Scientist: The binder covers a patch of strands and loops, rich in charged side chains, on a DUF736 domain-containing protein from Phenylobacterium sp.

The target sequence is MTILGHFTQAGEDYAGAVRTLSLSADLRFVRAPSENERAPSHRVMTGEAECGAAWLSQDEACVLNVRLDDPSWPEPVRARLVRGRGDDLLLVWRRPAPE

The starting antibody Fv is VH: EVKLHQSGAELVNPGASVKISCKAPGYNFEFETIEWVKQRPGHGLEWIGEIEADRGRTNYNEKFKDKATFTADTSSNTAYMQLSSLTSDDSAVYYCAKDFILYWGQGTTVTVSS VL: DIELTQSPSSMYASLGERVTITCKASQDIKNILNWFQQKPGKSPKTLIYHTDVLMDGVPSRFSGSGSGQDYSLIISSLEFEDMGIYYCLQLYEYPDTFGGGTKLELK

Computed backbone of the complex, before any changes:
């Protein structure tokens, strides 16, 4: 399991950054209400570009189930936004097993 | 509070198979990775592996790859673990867990008669 | 596989005592370590994740610390309900592995 970045809450939105060896992006998780229960609760934005989606979690420790995607990636990144100490939120990812 | 509900205790013969269920209520099951853990006195806790609920992608601990088989059914919000070719060494309490092993099921006791 | 060595394997402590349980990893696990409690006949209950983050509902007398290979669970003032077995768990590398446990008994 790896921490991809740190986030804070602003109203119903979240903001932070992903900083890895090859990935550096400021991200906002922007609340996007929908009548469709299966639709994302949030859009993932880098600047004005949408780069993923997120869904509210029913769990106390996890806030969002996050999907990030980029055309240069072989598959989407599956991550979770979880509570850290104080007001800190951690975007966590675990490398999937080889197929 | 129990967020994961497992099937009841099993008493089984050697050489048989058993299938344990793990139900995760709510609408988030398709995002879950369900993990399985074995607990025996004197042998501690062992991670068996995990399954991604939506696409069925599995990761087995090498020690259990020929013993355990995971499946998941998103229509019923239920993950399953089947244990095959049972021996006395398979007698244990088996737990399911989710969210990086933060939330645990109540456990399922499997007893293999000798 | 990453080995987690807990110390002590068992201990007696008095009410109000400060209790420290340690978990040593065979390599750096980057703070990706959880602590959980198990009472006889009960399922595990996670207390702390990511070294030092308390689960909701866990009393503030519990705390965690550590980095690299060395981690600790601390109970600042032992209460009767704290009796049970405490385990550490790492999720840094597959397979997930567990400490051997620390049994905490009232003196």
């Amino acid at each position: 399991m790896t921490i991809l970045g740190h986030f804070t809450q602003a109203g119903e939105d979240y903001a932070g950054a992903v900083r890895t060896l090859s990935l550096s992006a400021d991200l906002r998780f922007v609340r996007a209400p929908s009548e469709n229960e299966r639709a994302p609760s949030h859009r993932v934005m880098t600047g004005e570009a949408e780069c993923g989606a997120a869904w509210l979690s029913q769990d106390e420790a996890c806030v969002l189930n996050v999907r990030l995607d980029d055309p240069s990636w072989p598959e989407p990144v599956r991550a979770r936004l979880v509570r850290g100490r104080g007001d800190d939120l951690l975007l966590v990812w675990r490398r999937p097993a080889p197929e | 509070e129990v967020k994961l509900h497992q099937s009841g205790a099993e008493l089984v013969n050697p050489g048989a198979s058993v299938k344990i269920s793990c139900k995760a209520p709510g609408y988030n099951f398709e995002f879950e990775t369900i993990e399985w853990v074995k607990q025996r006195p004197g042998h501690g806790l062992e991670w068996i592996g995990e399954i991604e609920a939506d696409r069925g992608r599995t990761n087995y601990n090498e020690k259990f790859k020929d013993k355990a088989t995971f499946t998941a059914d998103t229509s019923s919000n239920t993950a399953y673990m089947q244990l095959s070719s049972l021996t006395s060494d398979d007698s244990a309490v088996y737990y399911c867990a989710k969210d990086f092993i933060l939330y645990w099921g109540q456990g399922t006791t499997v007893t293999v008669s000798s | 596989d990453i080995e987690l060595t807990q110390s002590p394997s068992s201990m007696y402590a008095s009410l109000g005592e400060r209790v420290t349980i340690t978990c040593k990893a065979s390599q750096d696990i980057k703070n990706i370590l959880n602590w959980f409690q198990q009472k006889p006949g009960k399922s595990p209950k996670t207390l702390i994740y990511h070294t030092d983050v308390l689960m909701d509902g866990v009393p503030s007398r519990f705390s965690g610390s550590g980095s690299g290979q060395d981690y600790s669970l601390i109970i600042s003032s032992l209460e009767f309900e704290d009796m049970g077995i405490y385990y550490c768990l790492q999720l840094y590398e597959y397979p997930d592995t567990f400490g051997g446990g620390t049994k905490l008994e009232l003196k």

Colleague: All structures and binding effects here are predicted by computer, not measured. Numbering runs sequentially along each chain. HC and LC mark the antibody's heavy and light chains, and residues without either label are the target's.

Scientist: I'm worried HC D54N with HC Y103K might wreck binding. Should I be?

Colleague: Yes, predicted binding is far worse. HC D54 originally forms a salt bridge with R78, while HC Y103 rests on D59 and hydrogen-bonds to the backbone of E60 and A61. The variant has no reliable pose, and I can't apportion blame between the substitutions.

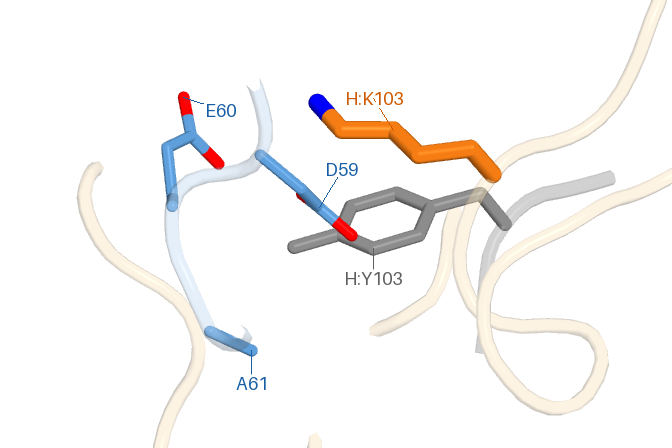
HC Y103K near target D59, E60 and A61, with the old side chain gray, the new one orange and target residues blue. In every panel, a dashed line is a polar contact in that particular model; only those that persist from model to model count as bonds in the text.

Scientist: With LC Y92F, does the binder become less sticky?

Colleague: No, it's predicted to be about equally sticky. Both residues bond to M1 backbone to backbone, so the hydroxyl seems dispensable. The starting design remains the current lead.

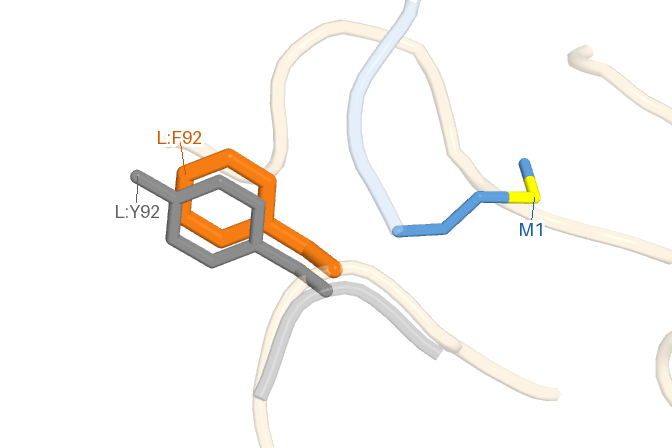
LC Y92F beside target M1.

Scientist: Up, down, or flat: binding after LC L91E?

Colleague: Up, in the prediction, making this the current lead. This CDR-L3 position keeps its backbone hydrogen bonds with M1 and R94, and now also packs against M1. Glutamate may suit the positive charge of nearby R94, although this model shows no salt bridge between them.

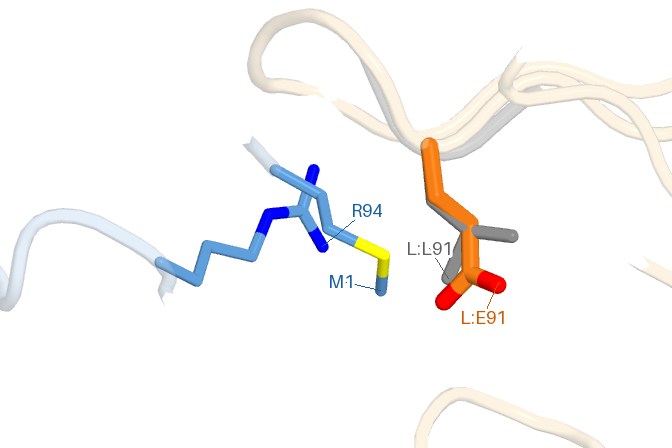
LC L91E with target M1 and R94.

Scientist: Does LC V53I strengthen binding?

Colleague: No, predicted binding gets much weaker, so valine stays. Either side chain sits against G84, but LC Y49 loses its packing on R83, and other contacts shift. Perhaps the extra carbon crowds a tight spot, though the contacts don't really explain so large a drop.

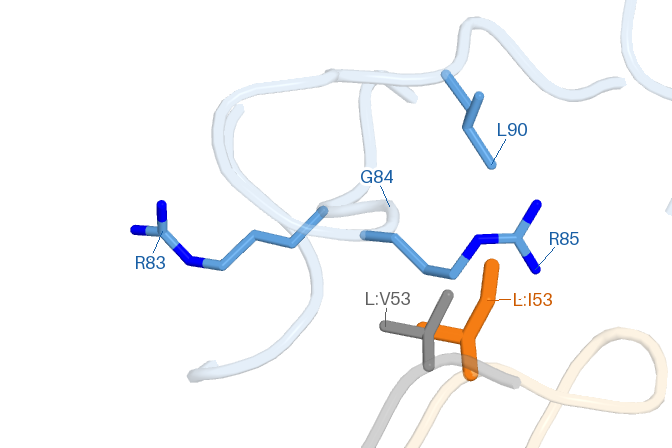
LC V53I among target R83, G84, R85 and L90.

Scientist: Would HC L102I with LC Y92S be a gain or a loss?

Colleague: Neither, by prediction, and the current lead stands. HC L102 only grazes A61, and isoleucine makes no lasting contact. LC S92 keeps the backbone bond to M1, again suggesting that this side chain matters little. LC E91 trades its M1 packing for a salt bridge with R94.

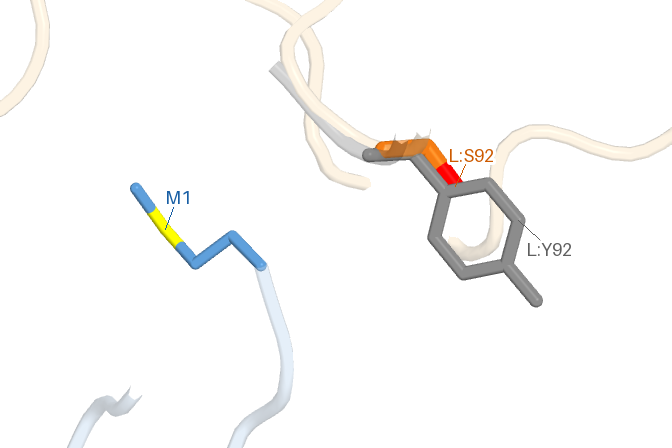
LC Y92S beside target M1.

Scientist: Should I worry about HC N28S?

Colleague: Yes, binding is predicted to worsen. In the current lead, this CDR-H1 asparagine hydrogen-bonds to the backbone of L56. Serine holds no steady contact, probably because it is too short. We keep asparagine.

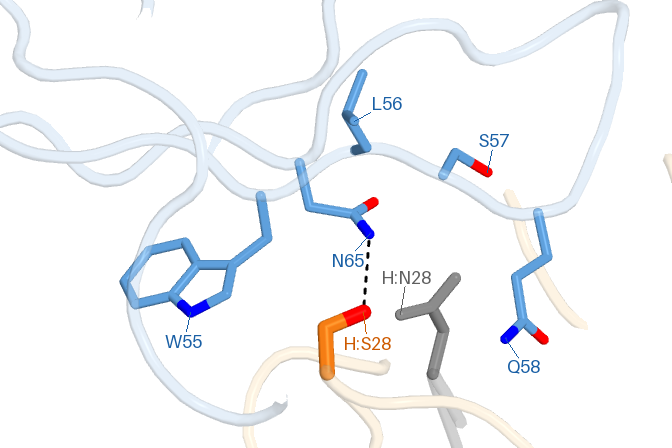
HC N28S near target W55, L56, S57, Q58 and N65.

Scientist: Does HC R57K make the binder less sticky?

Colleague: Yes, less sticky in the model, so it's dropped. The CDR-H2 arginine forms salt bridges with both E75 and E99 and packs against the latter. Lysine keeps only the E75 bridge. Arginine's broad guanidinium group seems better able to span the two acids.

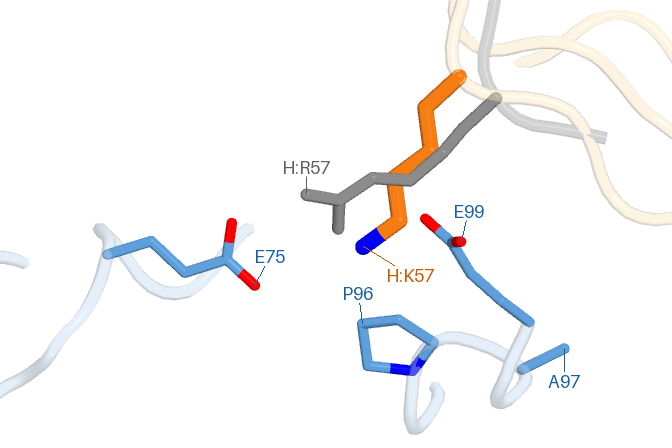
HC R57K with target E75, P96, A97 and E99.

Scientist: Which way does binding go after HC Y103H?

Colleague: Down, as computed, so tyrosine stays. Histidine still lies against D59 and adds a hydrogen bond to it, but loses the bonds to the E60 and A61 backbone. Those probably need tyrosine's longer reach.

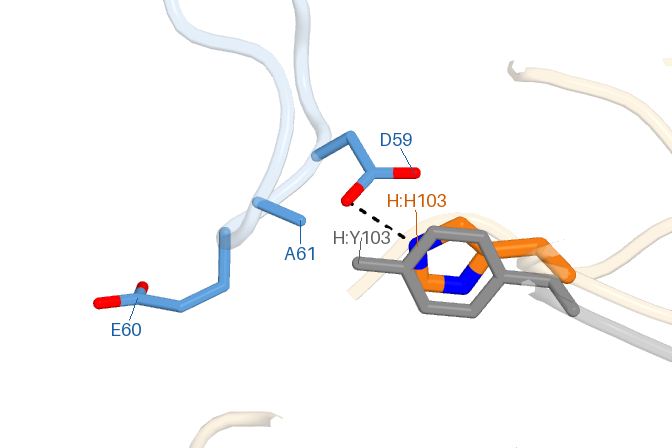
HC Y103H beside target D59, E60 and A61.

Scientist: Does LC Y49G tighten binding?

Colleague: No, binding is predicted to be far weaker. This framework tyrosine lies against A61, V82 and R83 and hydrogen-bonds to the R83 backbone. Glycine has no side chain to do either job, and no trustworthy pose emerges. The current lead is unchanged.

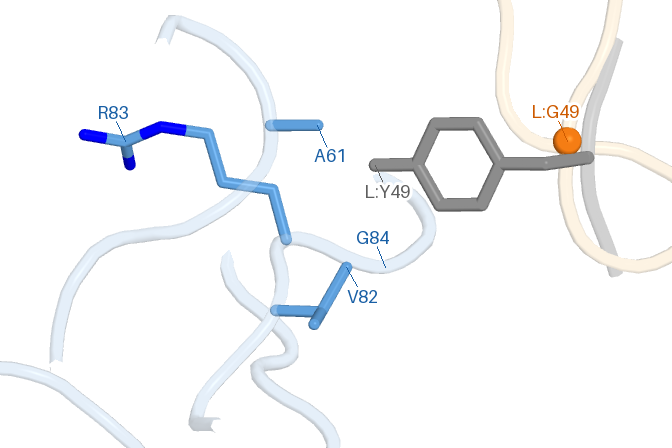
LC Y49G, laid onto the earlier design's pose, with target A61, V82, R83 and G84.

Scientist: Is HC D99N a gain or a loss?

Colleague: A predicted gain, and it joins LC L91E in the current lead. The CDR-H3 aspartate forms a salt bridge with R80 but sits close to D59, another negative charge. Neutral asparagine hydrogen-bonds to both. Relieving that repulsion plausibly outweighs losing the bridge.

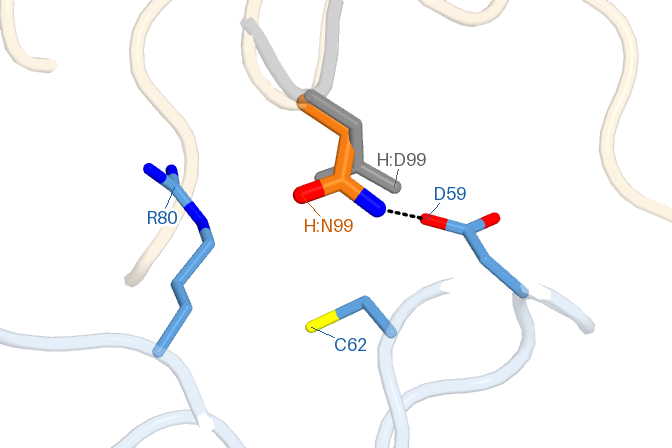
HC D99N with target D59, C62 and R80.

Scientist: Might HC E50Y with HC F100I wreck binding?

Colleague: Yes, predicted binding falls sharply, and neither is kept. HC E50 only brushes R94, whereas tyrosine bonds to the A97 backbone. Isoleucine touches M1, R80 and V92 as phenylalanine does, while HC N99 loses its bond to D59. Isoleucine may fill the space less well, or tyrosine may crowd its neighbours, but I can't separate them.

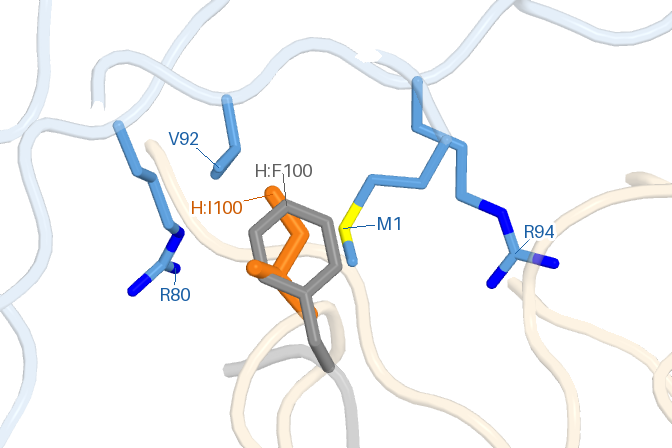
HC F100I among target M1, R80, V92 and R94.

Scientist: Is the LC N31Y variant less sticky?

Colleague: No, its predicted stickiness is about the same. Neither residue makes steady contact from this CDR-L1 position, so the ring seems to have nothing to grip. The current lead stays.

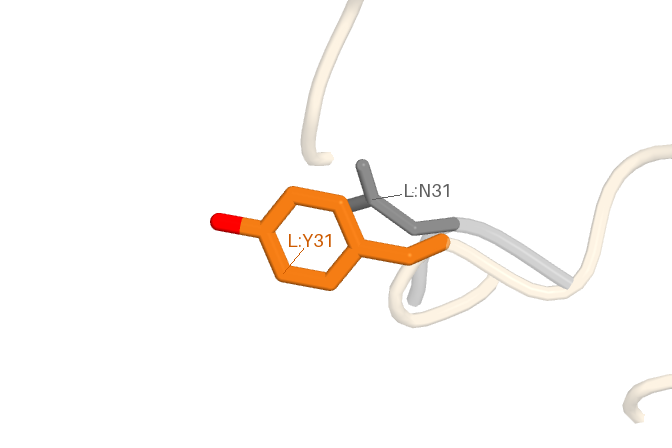
LC N31Y, with no target residue close enough to draw.

Scientist: Up, down, or flat after HC N59G with HC L102W?

Colleague: Up, by prediction, and both enter the current lead. HC N59 packs on A97, whereas glycine only skims A97, P98 and E99. HC E50 now packs on A97 and bonds to its backbone, so glycine may let the target's tail settle closer. Tryptophan loses leucine's faint touch on A61 and makes no steady contact. Some links disappear too, including HC R57 to E75 and HC N99 to D59. Neither substitution can take the credit alone.

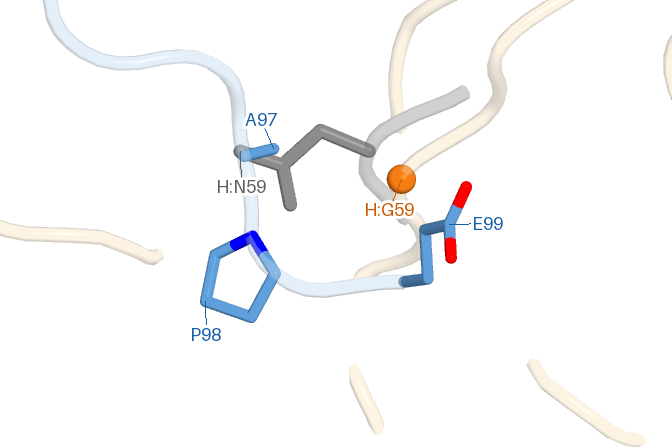
HC N59G beside target A97, P98 and E99.

Scientist: Does LC D96Q strengthen binding?

Colleague: No, computed binding gets weaker, so aspartate stays. It forms a salt bridge from CDR-L3 to R94, which neutral glutamine hardly touches. HC E35 and HC E50 pick up bridges to R94, apparently without making up the loss.

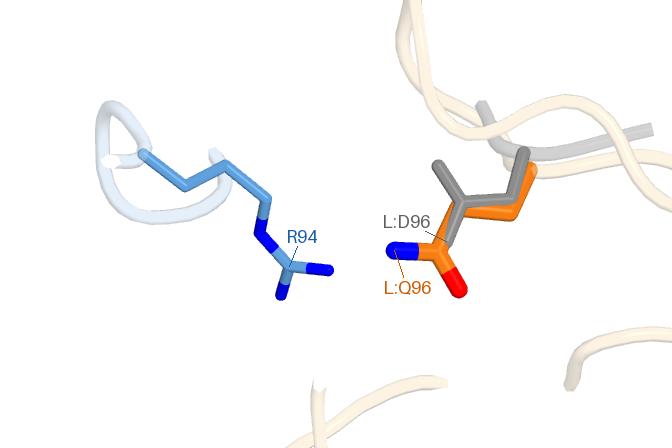
LC D96Q beside target R94.

Scientist: Would HC Y103K with LC D96Y be a gain or a loss?

Colleague: A predicted loss. Lysine gives up the backbone bonds to E60 and A61 and scarcely meets D59, despite their opposite charges. Tyrosine at LC 96 forfeits the R94 salt bridge, though HC E50 gains one. Both changes could contribute, since other substitutions at each position also weaken predicted binding.

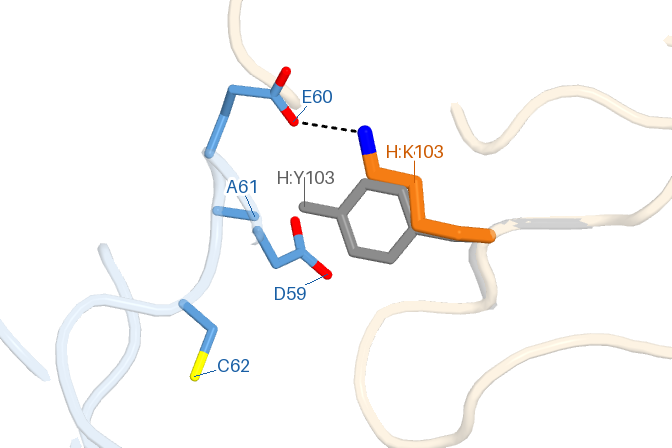
HC Y103K near target D59, E60, A61 and C62.

Scientist: Which design is best overall?

Colleague: The one carrying LC L91E, HC D99N, HC N59G and HC L102W. It's predicted to bind far better than the start, with a confidently modelled interface.

Its sequence is VH: EVKLHQSGAELVNPGASVKISCKAPGYNFEFETIEWVKQRPGHGLEWIGEIEADRGRTGYNEKFKDKATFTADTSSNTAYMQLSSLTSDDSAVYYCAKNFIWYWGQGTTVTVSS VL: DIELTQSPSSMYASLGERVTITCKASQDIKNILNWFQQKPGKSPKTLIYHTDVLMDGVPSRFSGSGSGQDYSLIISSLEFEDMGIYYCLQEYEYPDTFGGGTKLELK

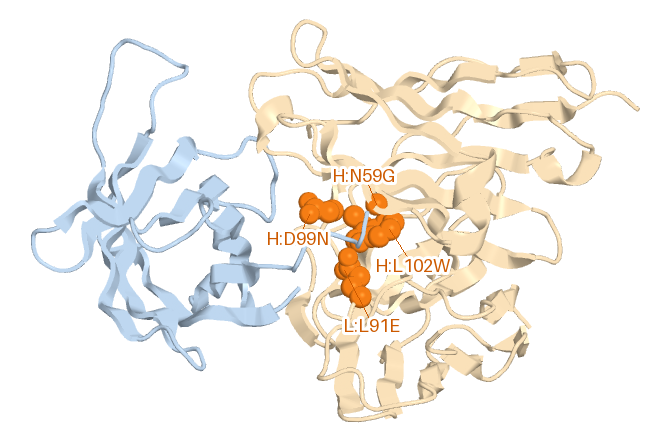
The whole final complex, with the target pale blue, the binder pale orange and side chains that differ from the start as orange spheres.

Scientist: So what does this target want from a binder?

Colleague: The predictions favor acids at LC 91 and LC 96, both salt-bridged to R94 in the final model, and a neutral amide at HC 99, near D59 and R80. They favor tyrosines at HC 103 and LC 49 to combine packing with bonds to the target's backbone, arginine at HC 57 facing the acidic tail, and asparagine at HC 28 against the stretch from L56 to Q58.

HC F100 over M1, R80 and V92, HC D54 opposite R78, and the pairing of HC G59 with HC W102 also look worth keeping, though that evidence comes from double substitutions. LC 92 and LC 31 appear tolerant. The predictions argue against enlarging LC V53 to isoleucine, shortening side chains that reach the target's backbone, or removing the charge at LC 96. They also caution against keeping a salt bridge that puts an acid beside another acid, as HC D99 does.